Nanobody design against a GrpE protein homolog from Dothideomycetes

Target sequence: MTDKILMATLKKHGLERFDPSPELERFDPNVHEAVFQTPMPDKEDGVCFFTQQKGFLLNGRVLRAAKVGVVKNS

Starting nanobody, numbered sequentially along the chain: QVQLQESGGGLVQPGGSLRLSCAASGSIFIPEVMGWYRQVPGKERELVATINSEGGTYFADSARGRFTISRGNAKNTVYLQMNNLKPEDTAVYYCWSVDSSPGNEQTWGQGTQVTVSS

Folding the sequences together gives this model.
Amino acid sequence: MTDKILMATLKKHGLERFDPSPELERFDPNVHEAVFQTPMPDKEDGVCFFTQQKGFLLNGRVLRAAKVGVVKNS
Amino acid sequence: QVQLQESGGGLVQPGGSLRLSCAASGSIFIPEVMGWYRQVPGKERELVATINSEGGTYFADSARGRFTISRGNAKNTVYLQMNNLKPEDTAVYYCWSVDSSPGNEQTWGQGTQVTVSS
Repeated sequence: MTDKILMATLKKHGLERFDPSPELERFDPNVHEAVFQTPMPDKEDGVCFFTQQKGFLLNGRVLRAAKVGVVKNS
Repeated sequence: QVQLQESGGGLVQPGGSLRLSCAASGSIFIPEVMGWYRQVPGKERELVATINSEGGTYFADSARGRFTISRGNAKNTVYLQMNNLKPEDTAVYYCWSVDSSPGNEQTWGQGTQVTVSS
């Protein structure tokens, strides 16, 4: 069984996996955990540029925060 | 305590290739994120590439399309394949890891010199 089939089954029961880095979502401590920060002058400060571990929502509520790398421009 | 050991640096002509290797030891846990930074003297370290434990990657714009990153079968080793090297790639390359147990500890290697000579 692939991860895709398992996630489709859990989605029917209100569980959704999310990944903030493809869209460069702003870091939000309510939904993300910053596991490291690094300067990237060509990107907006405070965006999630890398996902170490995807997050989960259950019926729209954060069940597990996404673990991310965050841009930190001093 | 995790220890990182880099290898594979050296002198190469423009257009050439190098493969950097880094092994993590001293911990029973696999580092969740591994990657490479580089530093030119007088400048801050800059991220080159990262890879998570599931194989997800990120590349800085300067590396995208020329460099690849991978992890060994045991996932405690990371490799940086650098192709089409340019003089601008000359730097000390540092292996780097993050271990979320306990509390997202970062570890740095001692660095390996890469010199691209015109």

Every structure and effect described here is a computed prediction, and none comes from a binding measurement.

1. What does E32Q+T57F+W96Y do to the binder, whose E32 hydrogen-bonds to target Q52, T57 grazes target F50 and W96 rests on target F36? The predicted effect is negative, so the starting design remains the running best. All three new residues keep the old contacts, which leaves the loss unexplained.

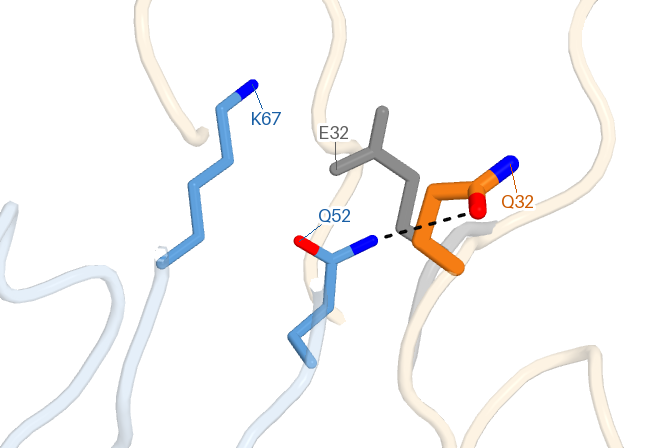
E32Q is shown near target Q52 and K67, with the old side chain gray, the new one orange and target residues blue. Only one of the repeated predictions is pictured each time, with dashes for its possible hydrogen bonds; the text counts only contacts that most of the models share.

2. Binder Y58, in CDR2, lies against target M40, K43, F49 and F50. How does Y58F fare? Computed binding goes up, and this becomes the running best. The ring keeps all four neighbors. A largely hydrophobic patch probably suits it better without the hydroxyl, which had no hydrogen-bond partner on the target.

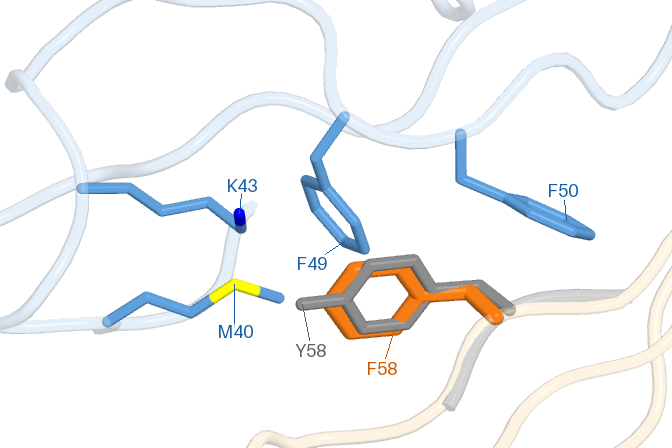
Y58F is shown among target M40, K43, F49 and F50.

3. In the binder, V33 of CDR1 touches target F50 and Q52, while E54 has no lasting contact. What follows from V33I+E54N? The variant is expected to be a much weaker binder and is set aside. It has no reliable docking position, so contacts cannot explain why two modest swaps cost so much.

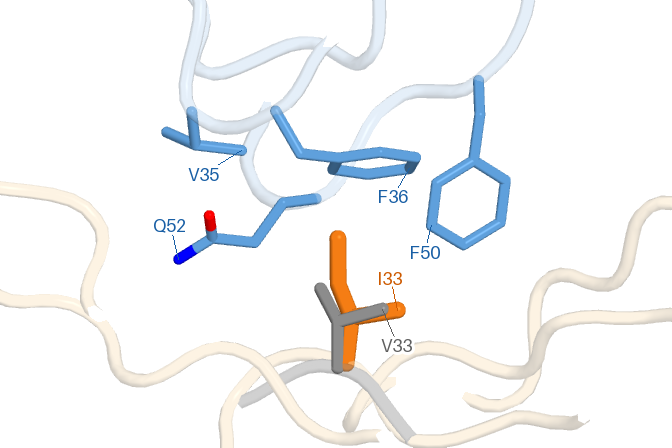
V33I is overlaid on the earlier pose near target V35, F36, F50 and Q52.

4. What about N52D+F58Y, given that binder N52 touches target F50 and hydrogen-bonds to the backbone of target T51, while F58 covers the patch around target M40? Predicted binding falls sharply, and no dependable complex emerges. The starting design docked with Y58, which points to N52D. Aspartate adds a charge and cannot donate a side-chain hydrogen bond, a likely handicap beside the target backbone.

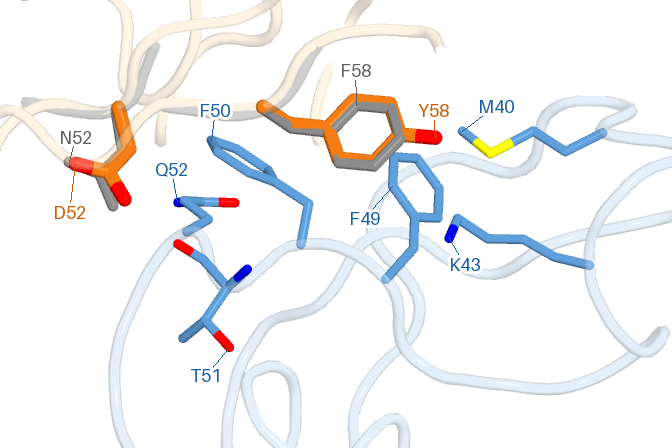
N52D+F58Y is overlaid on the earlier pose by target M40, F49, F50, T51 and Q52.

5. In binder CDR3, V98 leans on target F36 and S100 brushes target K67. Does V98P+S100R help or hurt? It scores below the running best. P98 still meets target F36, but R100 puts a positive charge near target K67. Binder Y37 and L47 also lose their packing against target T38, and binder N104 its hydrogen bond to target E33. Repulsion, a loop stiffened by proline, or both may be responsible.

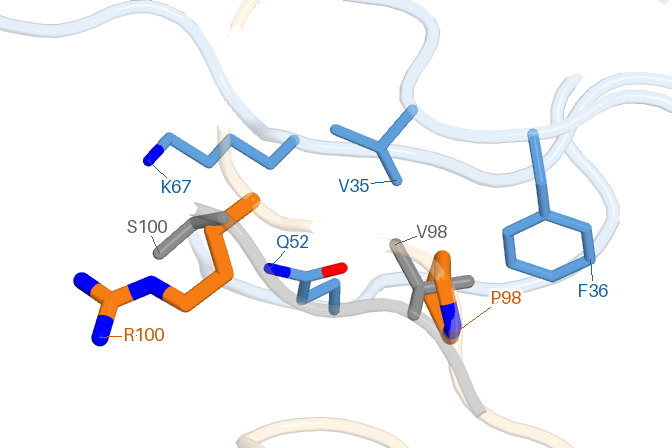
V98P+S100R is shown with target V35, F36, Q52 and K67.

6. How does E32K+I51V+F58Q compare, when binder E32 bonds to target Q52, I51 skims target F50 and F58 sits on the M40 patch? It is predicted to impair binding severely, leaving the binder's placement uncertain. Trading an aromatic ring for polar glutamine on a hydrophobic surface is a plausible cause, though the charge reversal at 32 could also matter.

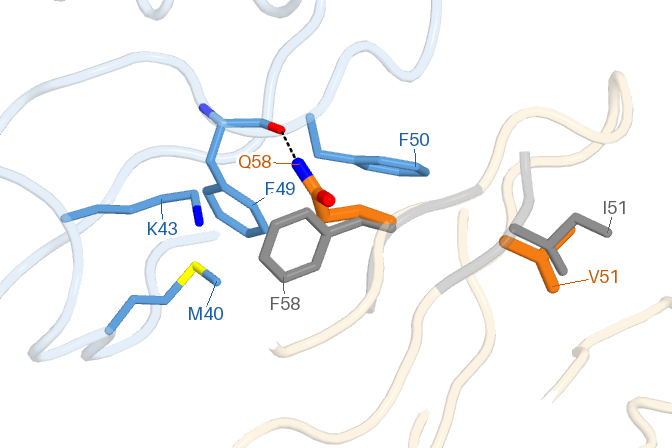
I51V+F58Q is shown with target M40, K43, F49 and F50.

7. Binder G103, in CDR3, makes no steady contact with the target. What does G103S change? Computed binding stays about level, and the swap is not kept. Serine makes no steady contact either, so the position seems to have room for a small side chain but little use for it.

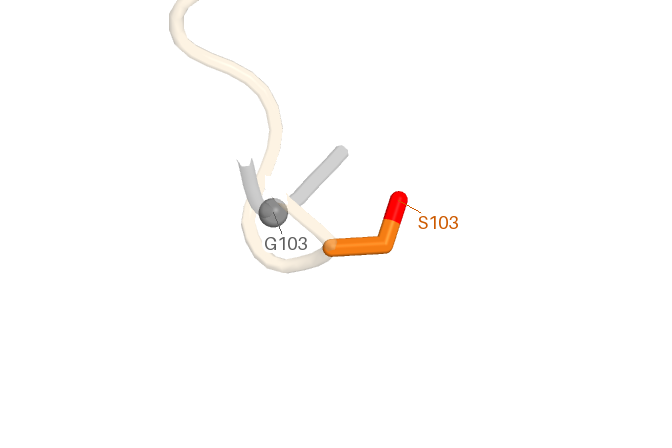
G103S is shown with no target residue close enough to draw.

8. Binder E32 bonds to target Q52, N52 to the backbone of target T51, and F58 covers the M40 patch. Where does E32T+N52I+F58L land? It scores far below the running best, without a trustworthy bound structure. Isoleucine cannot make asparagine's side-chain hydrogen bond, and leucine offers less flat surface than phenylalanine. Either could contribute, but neither is isolated.

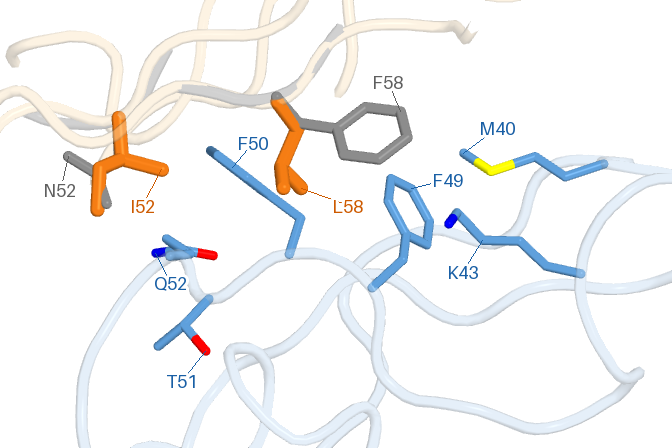
N52I+F58L is overlaid on the earlier pose by target M40, F49, F50, T51 and Q52.

9. What comes of G56I+F58Y, with binder G56 at the edge of target F50 and F58 against target M40, K43, F49 and F50? Computed binding goes down. I56 only grazes target F50 and Y58 keeps the same neighbors, while binder N52 gains a hydrogen bond to the backbone of target Q52. The restored hydroxyl probably explains at least part of the loss, in line with trial 2.

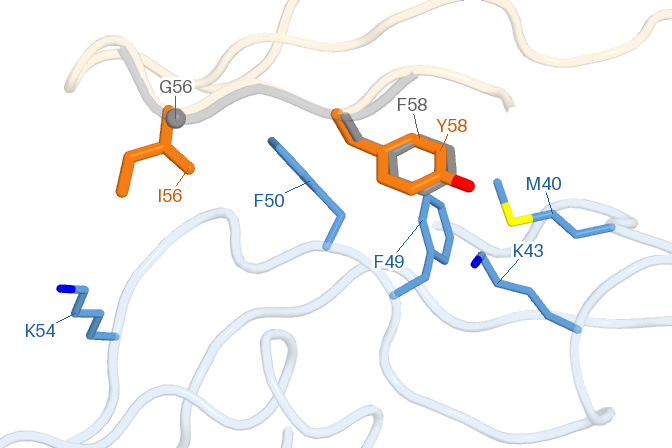
G56I+F58Y is shown with target M40, K43, F49, F50 and K54.

10. Binder V33, T50 and N52 all press on target F50, with V33 also reaching target Q52 and N52 bonding to the target backbone. What is the effect of V33M+T50W+N52F? The predicted effect is strongly negative, and no convincing complex is found. Three larger side chains may overcrowd one target ring, and phenylalanine cannot replace the hydrogen bond.

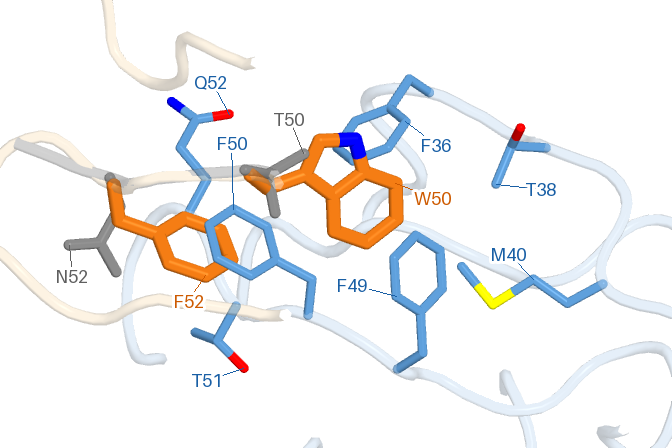
T50W+N52F is overlaid on the earlier pose near target F36, F49, F50, T51 and Q52.

11. How does T50R+N104I turn out, where binder T50 touches target F50, and N104 bonds to target E33 and rests on target V35? A much weaker binder is expected, with no settled binding position. A long, charged arginine probably fits poorly against the aromatic surface, although isoleucine also removes a hydrogen-bonding group.

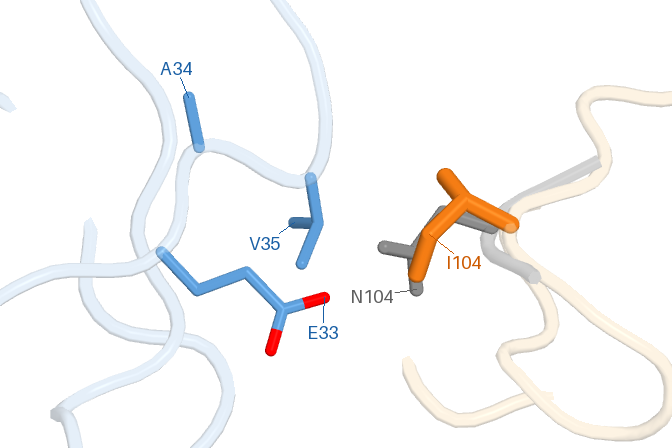
N104I is overlaid on the earlier pose beside target E33, A34 and V35.

12. In binder CDR2, N52 touches target F50 and bonds to the backbone of target T51, while G56 and T57 barely reach target F50. What does N52H+G56I+T57L bring? Computed binding drops steeply and the docking becomes unreliable. The variant in trial 9 still docked with I56, so suspicion falls on the other swaps, especially a histidine ring that may not match asparagine's geometry.

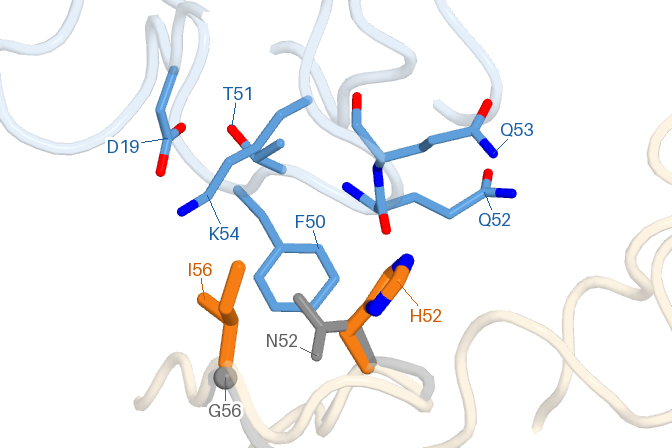
N52H+G56I is overlaid on the earlier pose near target F50, T51, Q52, Q53 and K54.

13. What happens with N52Y alone, at the binder position that contacts target F50 and the backbone of target T51? This single swap is predicted to impair binding greatly, and the complex can no longer be placed with confidence. Together with the other variants at 52, it suggests that the site needs a compact, neutral amide able to bond to the backbone.

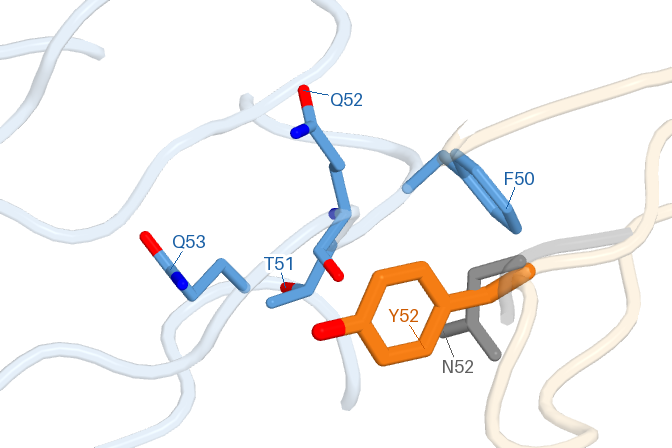
N52Y is overlaid on the earlier pose by target F50, T51, Q52 and Q53.

14. Binder P31 has no regular target contact, G56 skims target F50, and F58 lies on the M40 patch. How does P31I+G56I+F58Y rank? It scores below the running best. Neither isoleucine gains a contact, and Y58 touches the same residues as F58. As in trial 9, the hydroxyl is a likely contributor.

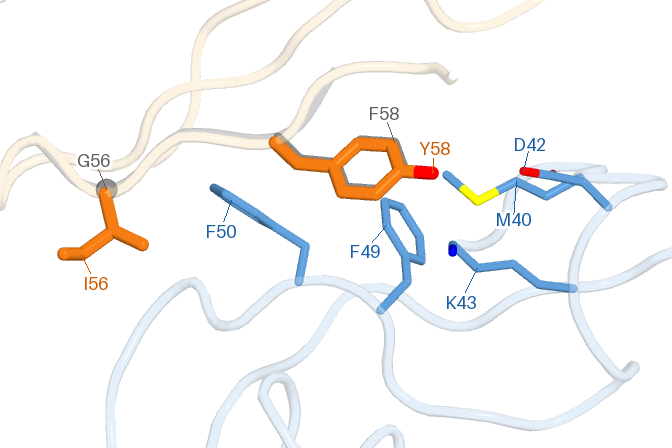
G56I+F58Y is shown with target M40, D42, K43, F49 and F50.

15. What does E32T+T50I+E54N do, given that binder E32 bonds to target Q52, T50 touches target F50 and E54 has no steady partner? The predicted effect is positive, making this the running best. I50 now spans target F36 and F50. T32 still touches target Q52 without the hydrogen bond, while binder N52 gains contact with that residue and a bond to its backbone. N54 remains out of contact. A hydrophobic bridge between two target rings is a plausible reason, though the swaps share the credit. E32T and E54N appeared in much poorer variants earlier, so their context evidently matters.

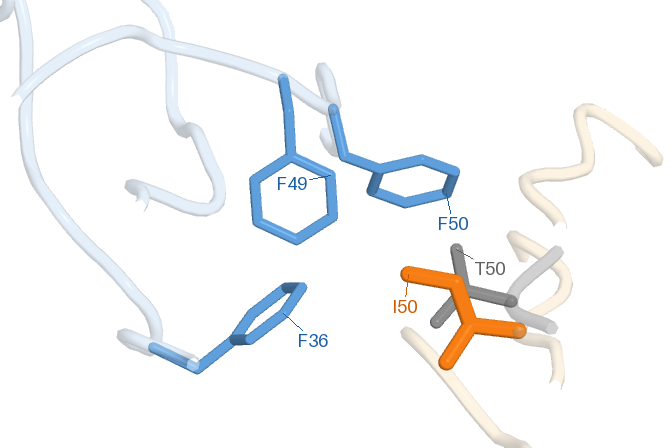
T50I is shown beside target F36, F49 and F50.

16. Binder S53 has no lasting target contact, and V98 rests on target F36. How does S53I+V98L fare? It is predicted to improve binding, and both swaps join the running best. L98 reaches target V35 as well as F36, whereas I53 finds no steady partner. Binder L47 picks up target M40, and binder V33 lets go of target Q52. Leucine's longer hydrophobic reach may explain the gain, but an indirect effect of I53 is possible.

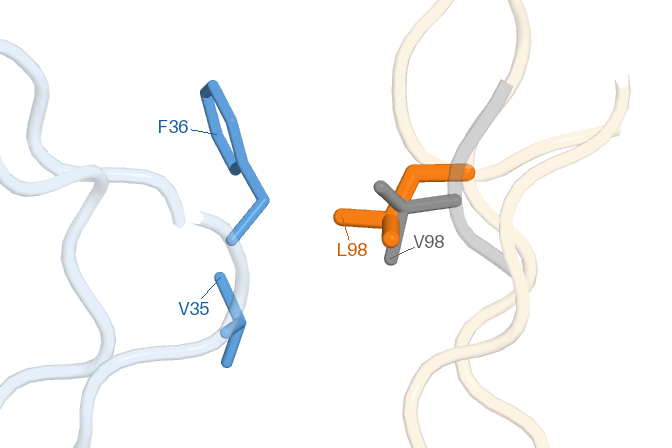
V98L is shown against target V35 and F36.

17. Binder V33 now touches only target F50, and D99 and S100 have no steady contacts. What is the result of V33I+D99A+S100D? The predicted effect is roughly neutral, so the running best stands. I33 meets target F36, F50 and Q52, D100 forms a salt bridge with target K67, and A99 stays out of contact. Why the added contacts bring no gain is unclear. Unlike in trial 3, isoleucine at 33 is accommodated here.

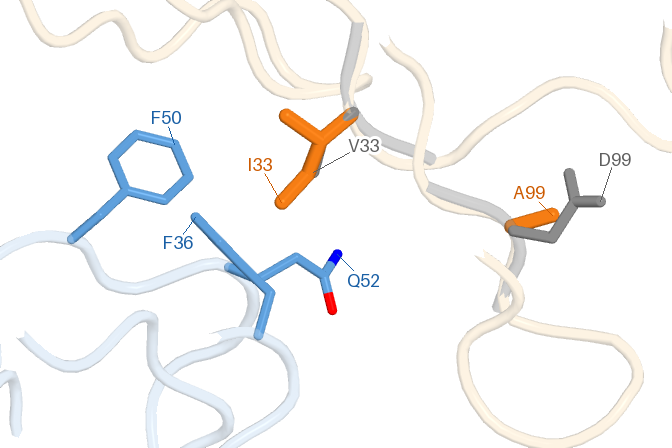
V33I+D99A is shown with target F36, F50 and Q52.

The overall best comes from trial 16 and carries E32T+T50I+S53I+E54N+Y58F+V98L. It has a confidently modelled interface and is expected to be a much stronger binder than the starting design.

Final sequence: QVQLQESGGGLVQPGGSLRLSCAASGSIFIPTVMGWYRQVPGKERELVAIININGGTFFADSARGRFTISRGNAKNTVYLQMNNLKPEDTAVYYCWSLDSSPGNEQTWGQGTQVTVSS

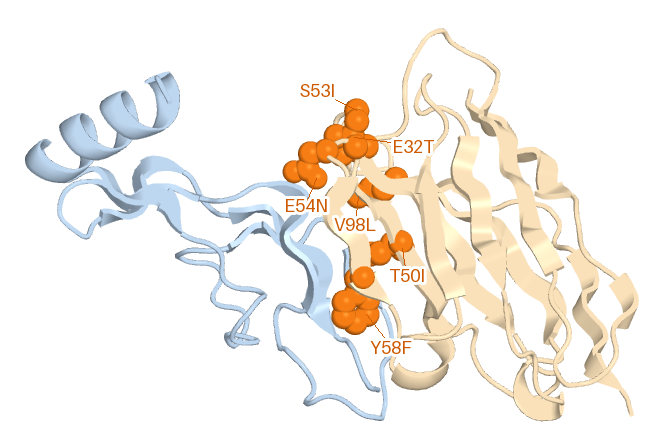
The final complex is shown with the target pale blue, the binder pale orange and side chains that differ from the start as orange spheres.

The predictions favor a binder that covers the target's hydrophobic strand surface around F36, F49 and F50. Binder position 58 does best with phenylalanine, position 50 suits a medium-sized hydrophobic residue such as isoleucine, and leucine at 98 reaches target V35 and F36. Only the first of these was tested alone. Binder V33, L47 and W96 complete the hydrophobic cover, with N104 resting on target V35. Among polar contacts, the predictions most clearly favor asparagine at binder 52, bonded to the target backbone. Binder Y37 keeps its hydrogen bond to target T38, while position 32 can touch target Q52 without one.

The predictions argue against replacing binder N52 or adding a hydroxyl at 58. More tentatively, since these swaps came in groups, they disfavor nonaromatic residues at 58, very bulky or charged ones at 50, and proline at 98 combined with a positive charge near target K67.